# Substitutions in a minibinder against a Flavobacteriales thioesterase

The target is a thioesterase from Flavobacteriales.

Target sequence: MSFVYHANYVKYFEMGRISWLRNLGFSYKEMEEQGILLPVIELKINFRQSARFDDELTLLTKLIKKPSYTIEFKYEIFKKEEIITFGYTKLIFIKSSNNKPIRCPLNILEAINLEP

Starting binder: NRVKQRVYTFRNSPPGASGASPEEEREAIYEILDIFRQVEEENTEAAKEAGRERFEKYAKYLDPAMKEFLEDEFREALSQ

Predicted starting complex, target first:
């Protein structure tokens, strides 16, 4: 596999995070407007099988644990019922005005706790 | 925690198929997320129609998998 094909999974993980945030009522755009950035600081990918273009893939995006200064996600990508890729990202909450780490915003933490 | 996971099914597609730069695509994604927020907050037929027109403007910058994903997310926003 070329490096270009493997980079697709990074975009797919981002799709998962977008969906996860939107399910809780938040977006990257809204956070940016409030002066909060959420850059990726760690990325891990484990490839078990290759995928071909036009394969139908299923992405599972899971929050690993309660956020602090960081938020951590794991990812599983399936082709049919077979897992083909595992992923992990760690992101850090940053105040855009001074580029210093901050804790996960309380409204996000509250949304996580309110989900059954 | 079961409620903190999301499942999405999509088609694996070649990167860069749209011809947009990575920066152009990222800007388009951010603008589309703002459309979703506005449509969901106003929840009027006028806002939904304006959102559709605006979405089409930015959708041309998206790779097929991202476009399909954001189209599905938009459909959910319009139904709320």
């Amino acid at each position: 596999m070329s490096f270009v094909y493997h980079a697709n999974y990074v975009k797919y993980f981002e799709m998962g995070r977008i969906s996860w945030l939107r399910n809780l009522g938040f977006s990257y755009k809204e956070m940016e407007e409030q002066g909060i950035l959420l850059p990726v600081i760690e990325l891990k990918i484990n490839f078990r099988q290759s995928a071909r273009f036009d394969d139908e893939l299923t992405l599972l995006t899971k929050l690993i644990k309660k956020p602090s200064y960081t938020i951590e996600f794991k990812y599983e990508i399936f082709k049919k019922e077979e897992i083909i890729t595992f992923g992990y990202t760690k992101l850090i909450f940053i105040k855009s005005s001074n580029n210093k780490p901050i804790r996960c915003p309380l409204n996000i933490l509250e949304a996580i706790n309110l989900e059954p | 925690n079961r409620v903190k996971q999301r499942v999405y099914t999509f088609r694996n597609s070649p990167p860069g198929a749209s011809g947009a730069s990575p920066e152009e695509e990222r800007e388009a994604i951010y603008e589309i997320l703002d459309i979703f927020r506005q449509v969901e907050e106003e929840n009027t037929e006028a806002a939904k129609e304006a959102g559709r027109e605006r979405f089409e403007k930015y959708a041309k910058y998206l790779d097929p998998a991202m476009k399909e994903f954001l189209e599905d997310e938009f459909r959910e926003a319009l139904s709320q």

All structures and binding changes here are computed predictions, and none has been checked by measurement.

## Around the target's Met15 and Arg22

The first design puts glutamine in place of the binder's Arg11, which only grazes the target, and serine in place of Phe69, which rests against target Met15, Ile18 and Ser19. Predicted affinity is far lower, and no reliable bound arrangement emerges. Losing a large hydrophobic ring is the likelier cause, though the substitutions are not separated.

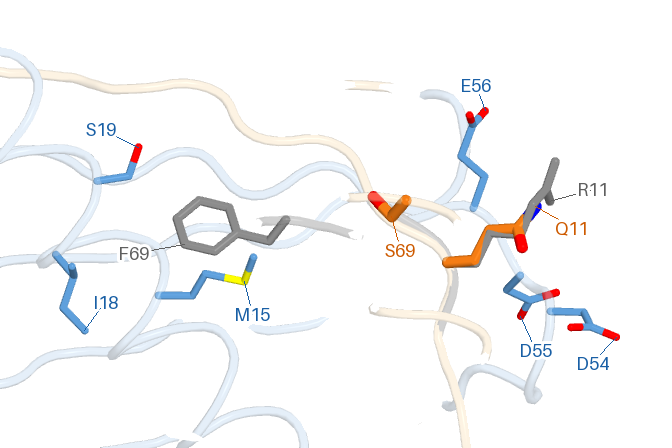
Gln11 and Ser69 near target Met15, Ile18, Ser19 and Asp54 to Glu56, with old side chains gray, new ones orange and target residues blue. Each close-up shows one of several predicted models, with close polar atoms joined by dashes; the description keeps to bonds found in a majority of the models.

Again from the start, the binder takes isoleucine in place of Asp34, which lies against target Lys29 and near the like-charged Glu33, and aspartate in place of Glu73, which forms a salt bridge with target Arg22. The modelled interface deteriorates, and the binder's placement becomes uncertain. Aspartate may be too short for that bridge, but there are no dependable contacts to check.

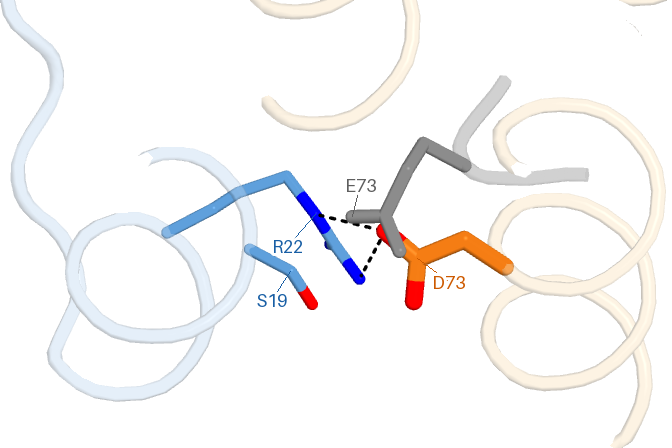
Aspartate in place of Glu73, with target Ser19 and Arg22.

Next comes methionine in place of the binder's Phe10, a strand residue touching target Tyr12, Met15 and Leu57, with isoleucine in place of Arg26, which pairs with target Glu14. Predicted affinity is about the same, so the starting binder stays. Met10 keeps the backbone bond to target Leu57 and trades side-chain contact with it for Leu59, while Ile26 has no lasting contact. A flexible hydrophobic chain can apparently stand in for the ring.

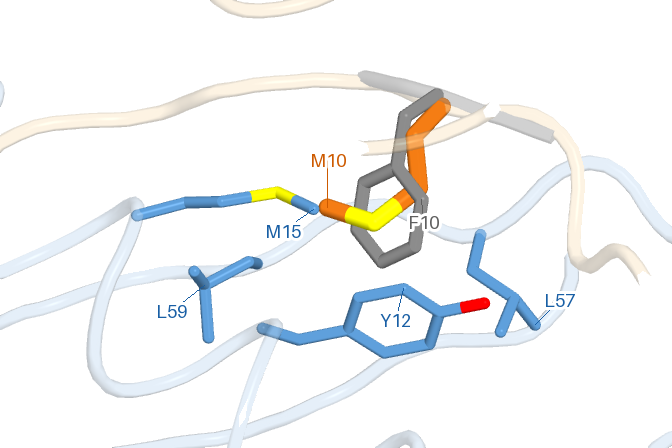
Methionine in place of Phe10, with target Tyr12, Met15, Leu57 and Leu59.

The following design has valine in place of the binder's Phe69 and glutamine in place of Glu73, changing both the ring over target Met15 and the partner of target Arg22. It scores below the start and cannot be placed with confidence. Valine covers less surface and glutamine has no charge, so either could be responsible.

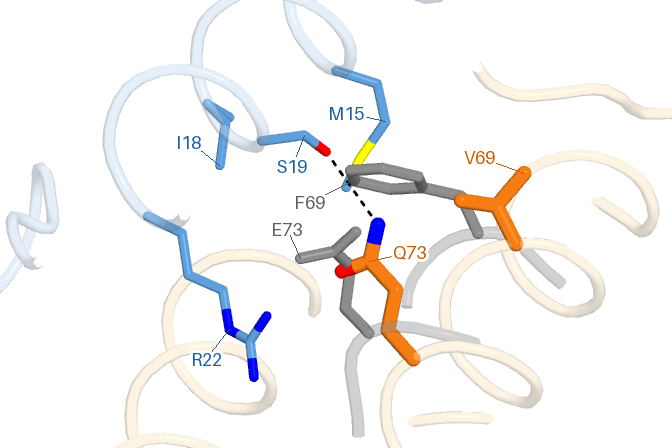
Val69 and Gln73, with target Met15, Ile18, Ser19 and Arg22.

## The loop after the strand, and the third helix

In the binder's loop, isoleucine goes in place of Ser13, whose backbone hydrogen-bonds to target Asn8 and Tyr12, and histidine in place of Pro15, which touches target Asn8 and Phe53. The modelled interface holds level, and neither is kept. Ile13 now meets target Phe53, while His15 touches Asn8 and hydrogen-bonds to Tyr12. The new contacts seem to offset those lost.

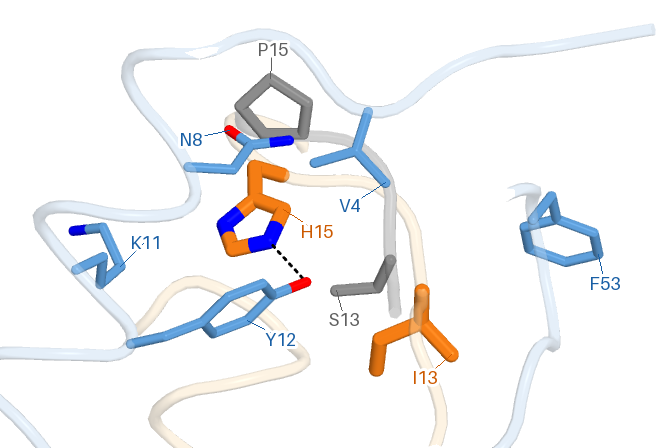
Ile13 and His15, with target Val4, Asn8, Lys11, Tyr12 and Phe53.

Another design tries tryptophan in place of the binder's Phe69, over target Met15, Ile18 and Ser19, again with glutamine in place of Glu73, the partner of target Arg22. Predicted affinity is lower, with no trustworthy binding geometry. The larger ring may not fit, but the missing charge, shared with the valine design, could explain both results.

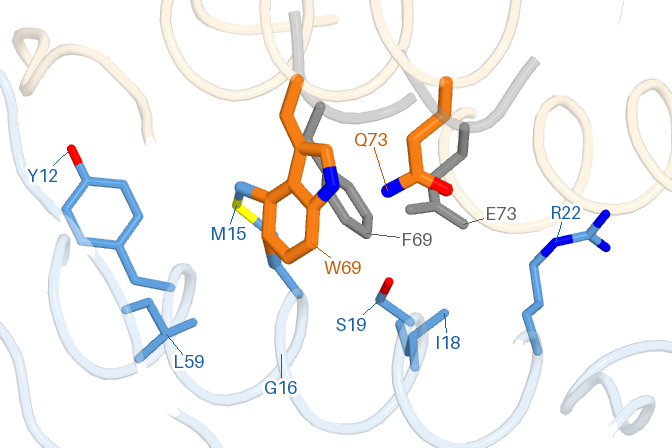
Trp69 and Gln73, with nearby target residues including Met15, Ile18, Ser19 and Arg22.

## The N-terminal strand and the first helix

Still on the starting binder, glutamine goes in place of Asn1, which brushes target Pro116, and leucine in place of Tyr30, which leans on target Tyr28. The modelled interface improves, making this the best design so far. Gln1 remains marginal, whereas Leu30 touches target Tyr28, Lys29 and Glu32. Leucine plausibly fits better against the nonpolar parts of those side chains, although its effect is not isolated.

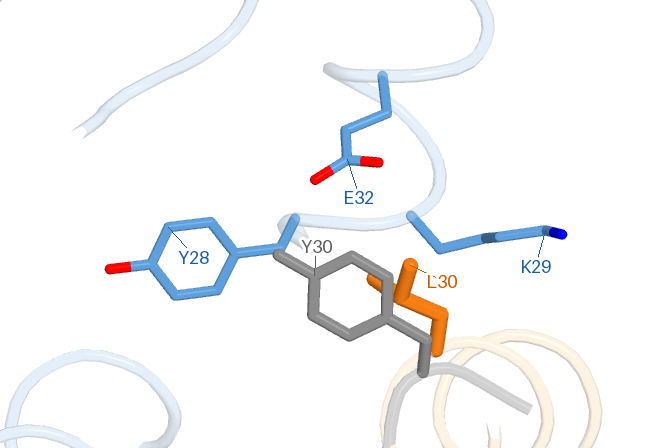
Leucine in place of Tyr30, with target Tyr28, Lys29 and Glu32.

On that background comes lysine in place of the binder's Arg6, which hydrogen-bonds to target Ser19 and Asn23 and lies against Trp20. It is paired with glutamine in place of Leu33, here touching target Ser27. This scores far below the best design so far. Gln33 adds hydrogen bonds to the backbone of target Tyr28 and Lys29, but Lys6 loses both side-chain hydrogen bonds and the Trp20 contact. Arginine's flat guanidinium group can bond in several directions while packing against a ring, and lysine probably cannot replace it.

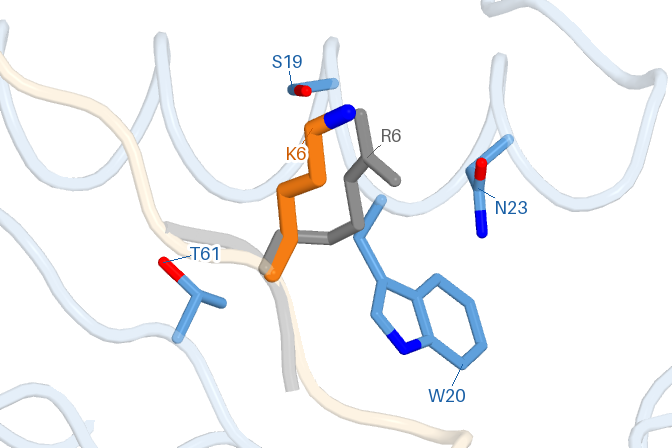
Lysine in place of Arg6, with target Ser19, Trp20, Asn23 and Thr61.

The next design has aspartate in place of the binder's Gln5, which touches target Leu60 and Lys62, and valine in place of Tyr8, which touches target Met15 and bonds to the Leu59 backbone. Predicted affinity is higher, and both substitutions are carried forward. Asp5 touches only Lys62, and Val8 keeps only the backbone bond, so the contacts do not explain the gain. Charge attraction to the lysine, or valine's preference for strands, may contribute.

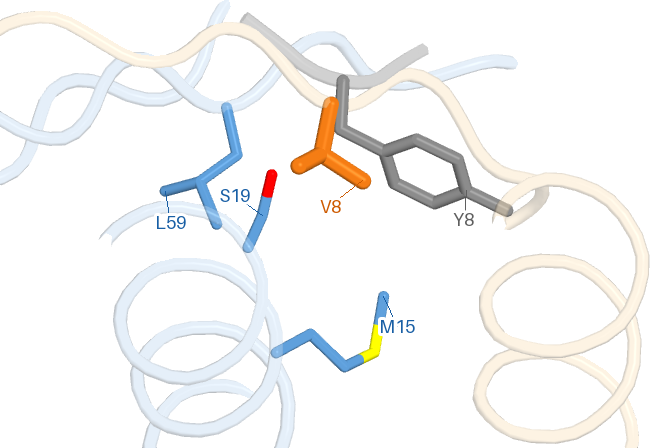
Valine in place of Tyr8, with target Met15, Ser19 and Leu59.

Now valine goes in place of the binder's Phe10, against target Tyr12, Met15 and Leu57, and aspartate in place of Ser13, whose backbone bonds to target Asn8 and Tyr12. The modelled interface deteriorates sharply. Val10 no longer reaches Met15, and Asp13 loses the Tyr12 bond and sits near target Asp54. An underfilled hydrophobic site and charge repulsion are both plausible causes.

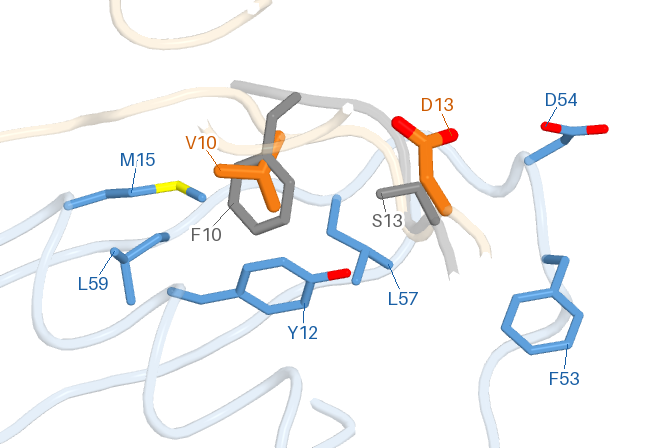
Val10 and Asp13, with target Tyr12, Met15, Phe53, Asp54, Leu57 and Leu59.

The binder's Asn12 hydrogen-bonds to target Tyr12 and the backbones of Arg52, Asp54 and Asp55, while its Leu30 rests on target Tyr28 and Lys29. With histidine in place of Asn12 and methionine in place of Leu30, predicted affinity is essentially unchanged, and neither is adopted. His12 loses the Arg52 bond but keeps the others and touches more surface, and Met30 also reaches target Glu32. Extra contacts evidently need not improve the prediction.

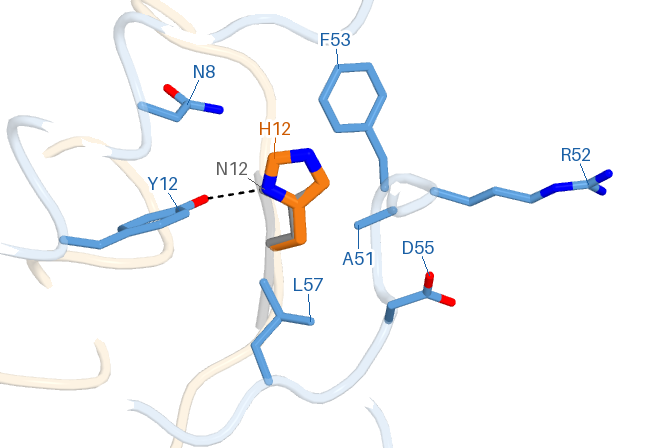
Histidine in place of Asn12, with target residues including Tyr12, Arg52, Phe53 and Asp55.

## Charged contacts and neighboring hydrophobic sites

Lysine goes in place of the binder's Arg26, now bridging target Glu14 and Glu32, and serine in place of Met66, which lies on target Lys11 and Met15. Predicted affinity is much lower. Lys26 holds no steady contact, and Ser66 hardly reaches the target. Since isoleucine at 26 is tolerated in the earlier background, lost methionine packing is the stronger suspect, though the arginine had no Glu32 bridge to lose there.

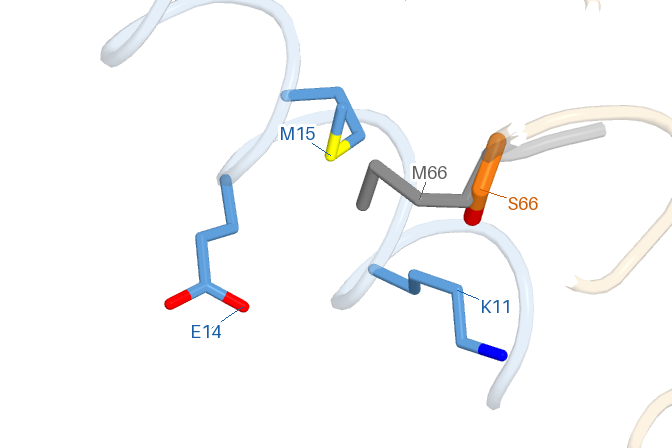
Serine in place of Met66, with target Lys11, Glu14 and Met15.

Another design puts tyrosine in place of the binder's Phe10, beside target Tyr12, Met15 and Leu57, and histidine in place of Arg26, the partner of target Glu14 and Glu32. It scores far below the best design so far. Tyr10 keeps the same neighbors, while His26 loses both salt bridges. Those losses may matter, as may the cost of putting a hydroxyl in a hydrophobic site.

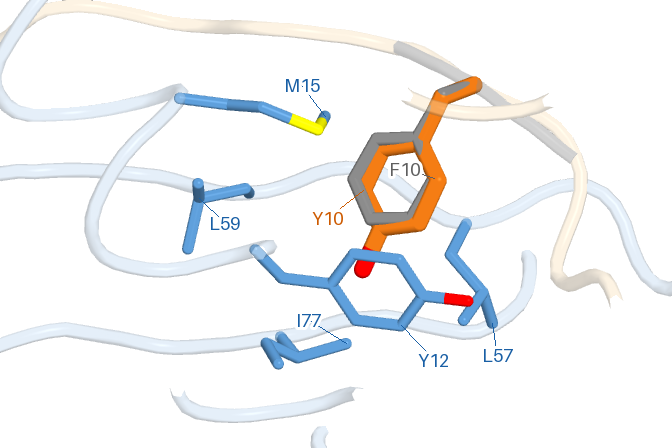
Tyrosine in place of Phe10, with target Tyr12, Met15, Leu57, Leu59 and Ile77.

With isoleucine in place of the binder's Val3, currently touching target Leu24, and aspartate in place of Glu40, which pairs with target Arg22, the modelled interface deteriorates. Ile3 finds no stable contact, while Asp40 keeps the salt bridge. The lost packing could be the cause, or the shorter acid may make a poorer bridge.

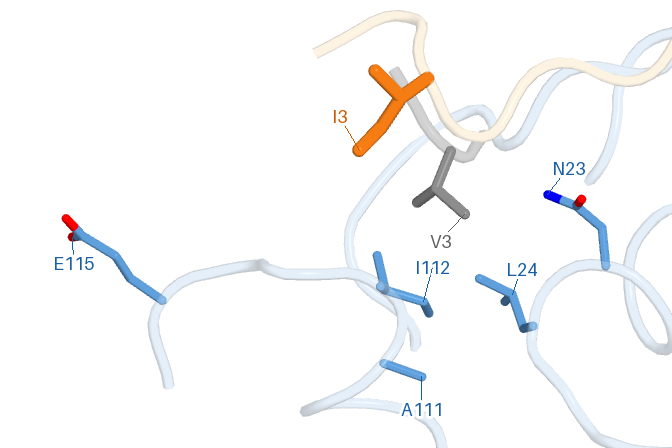
Isoleucine in place of Val3, with target Asn23, Leu24, Ala111, Ile112 and Glu115.

Next is lysine in place of the binder's Leu30, on target Tyr28 and Lys29, with alanine in place of Glu73, which bridges to target Arg22. Predicted affinity is far lower. Lys30 leaves Tyr28 and pairs with target Glu32, which loses its bridge to the binder's Arg26, and Ala73 scarcely meets Arg22. Every design altering Glu73 fares worse, suggesting that its bridge matters, although it is never changed alone.

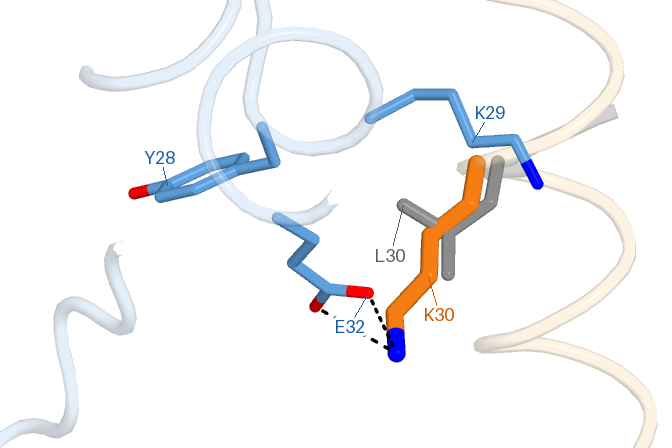
Lysine in place of Leu30, with target Tyr28, Lys29 and Glu32.

This design has serine in place of the binder's Arg2, which makes no consistent contact, and glutamine in place of Leu33, beside target Ser27. It scores above the best design so far, and both substitutions are kept. Ser2 stays out of contact, while Gln33 again hydrogen-bonds to the backbone of target Tyr28 and Lys29. An amide suits exposed backbone groups, which probably explains the gain. It also points to Lys6 as the liability when Gln33 first appears.

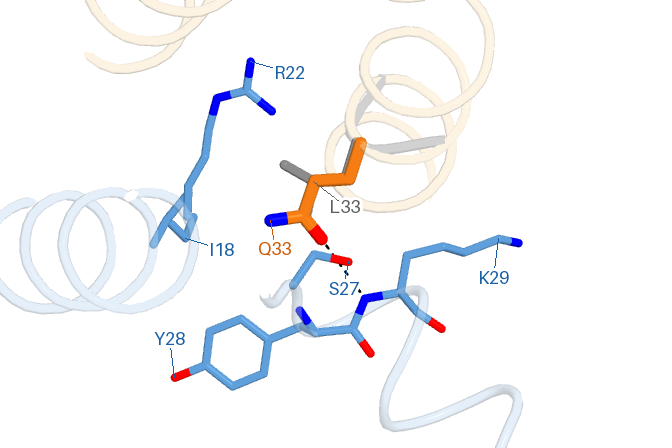
Glutamine in place of Leu33, with target Ile18, Arg22, Ser27, Tyr28 and Lys29.

## What this target wants from a binder

That last design is the overall best, carrying Gln1, Ser2, Asp5, Val8, Leu30 and Gln33. Its predicted affinity is far higher than the start's, and its interface is modelled with confidence.

Final binder: QSVKDRVVTFRNSPPGASGASPEEEREAILEIQDIFRQVEEENTEAAKEAGRERFEKYAKYLDPAMKEFLEDEFREALSQ

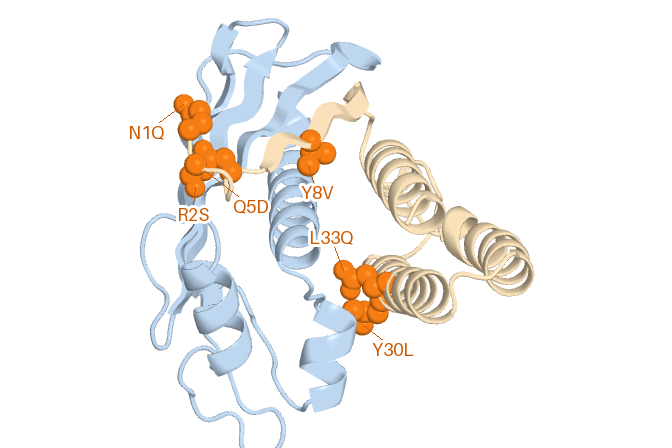
The final complex, with the target pale blue, the binder pale orange and side chains that differ from the start as orange spheres.

The predictions favor a binder strand paired with the target's backbone from Asp54 to Thr61, with arginine at binder position 6 reaching target Ser19, Trp20 and Asn23. Around target Met15 they favor substantial hydrophobic side chains: phenylalanine or methionine at binder position 10, methionine at 66 and phenylalanine at 69. Binder glutamates at 40 and 73 suit target Arg22, while leucine or methionine at 30 and glutamine at 33 suit target Tyr28 and Lys29.

They argue against lysine at binder position 6, small or polar residues at the hydrophobic sites, shortening or neutralizing Glu73, and placing an acid beside target Asp54. Because the substitutions all come in pairs, these preferences for individual positions remain inferences.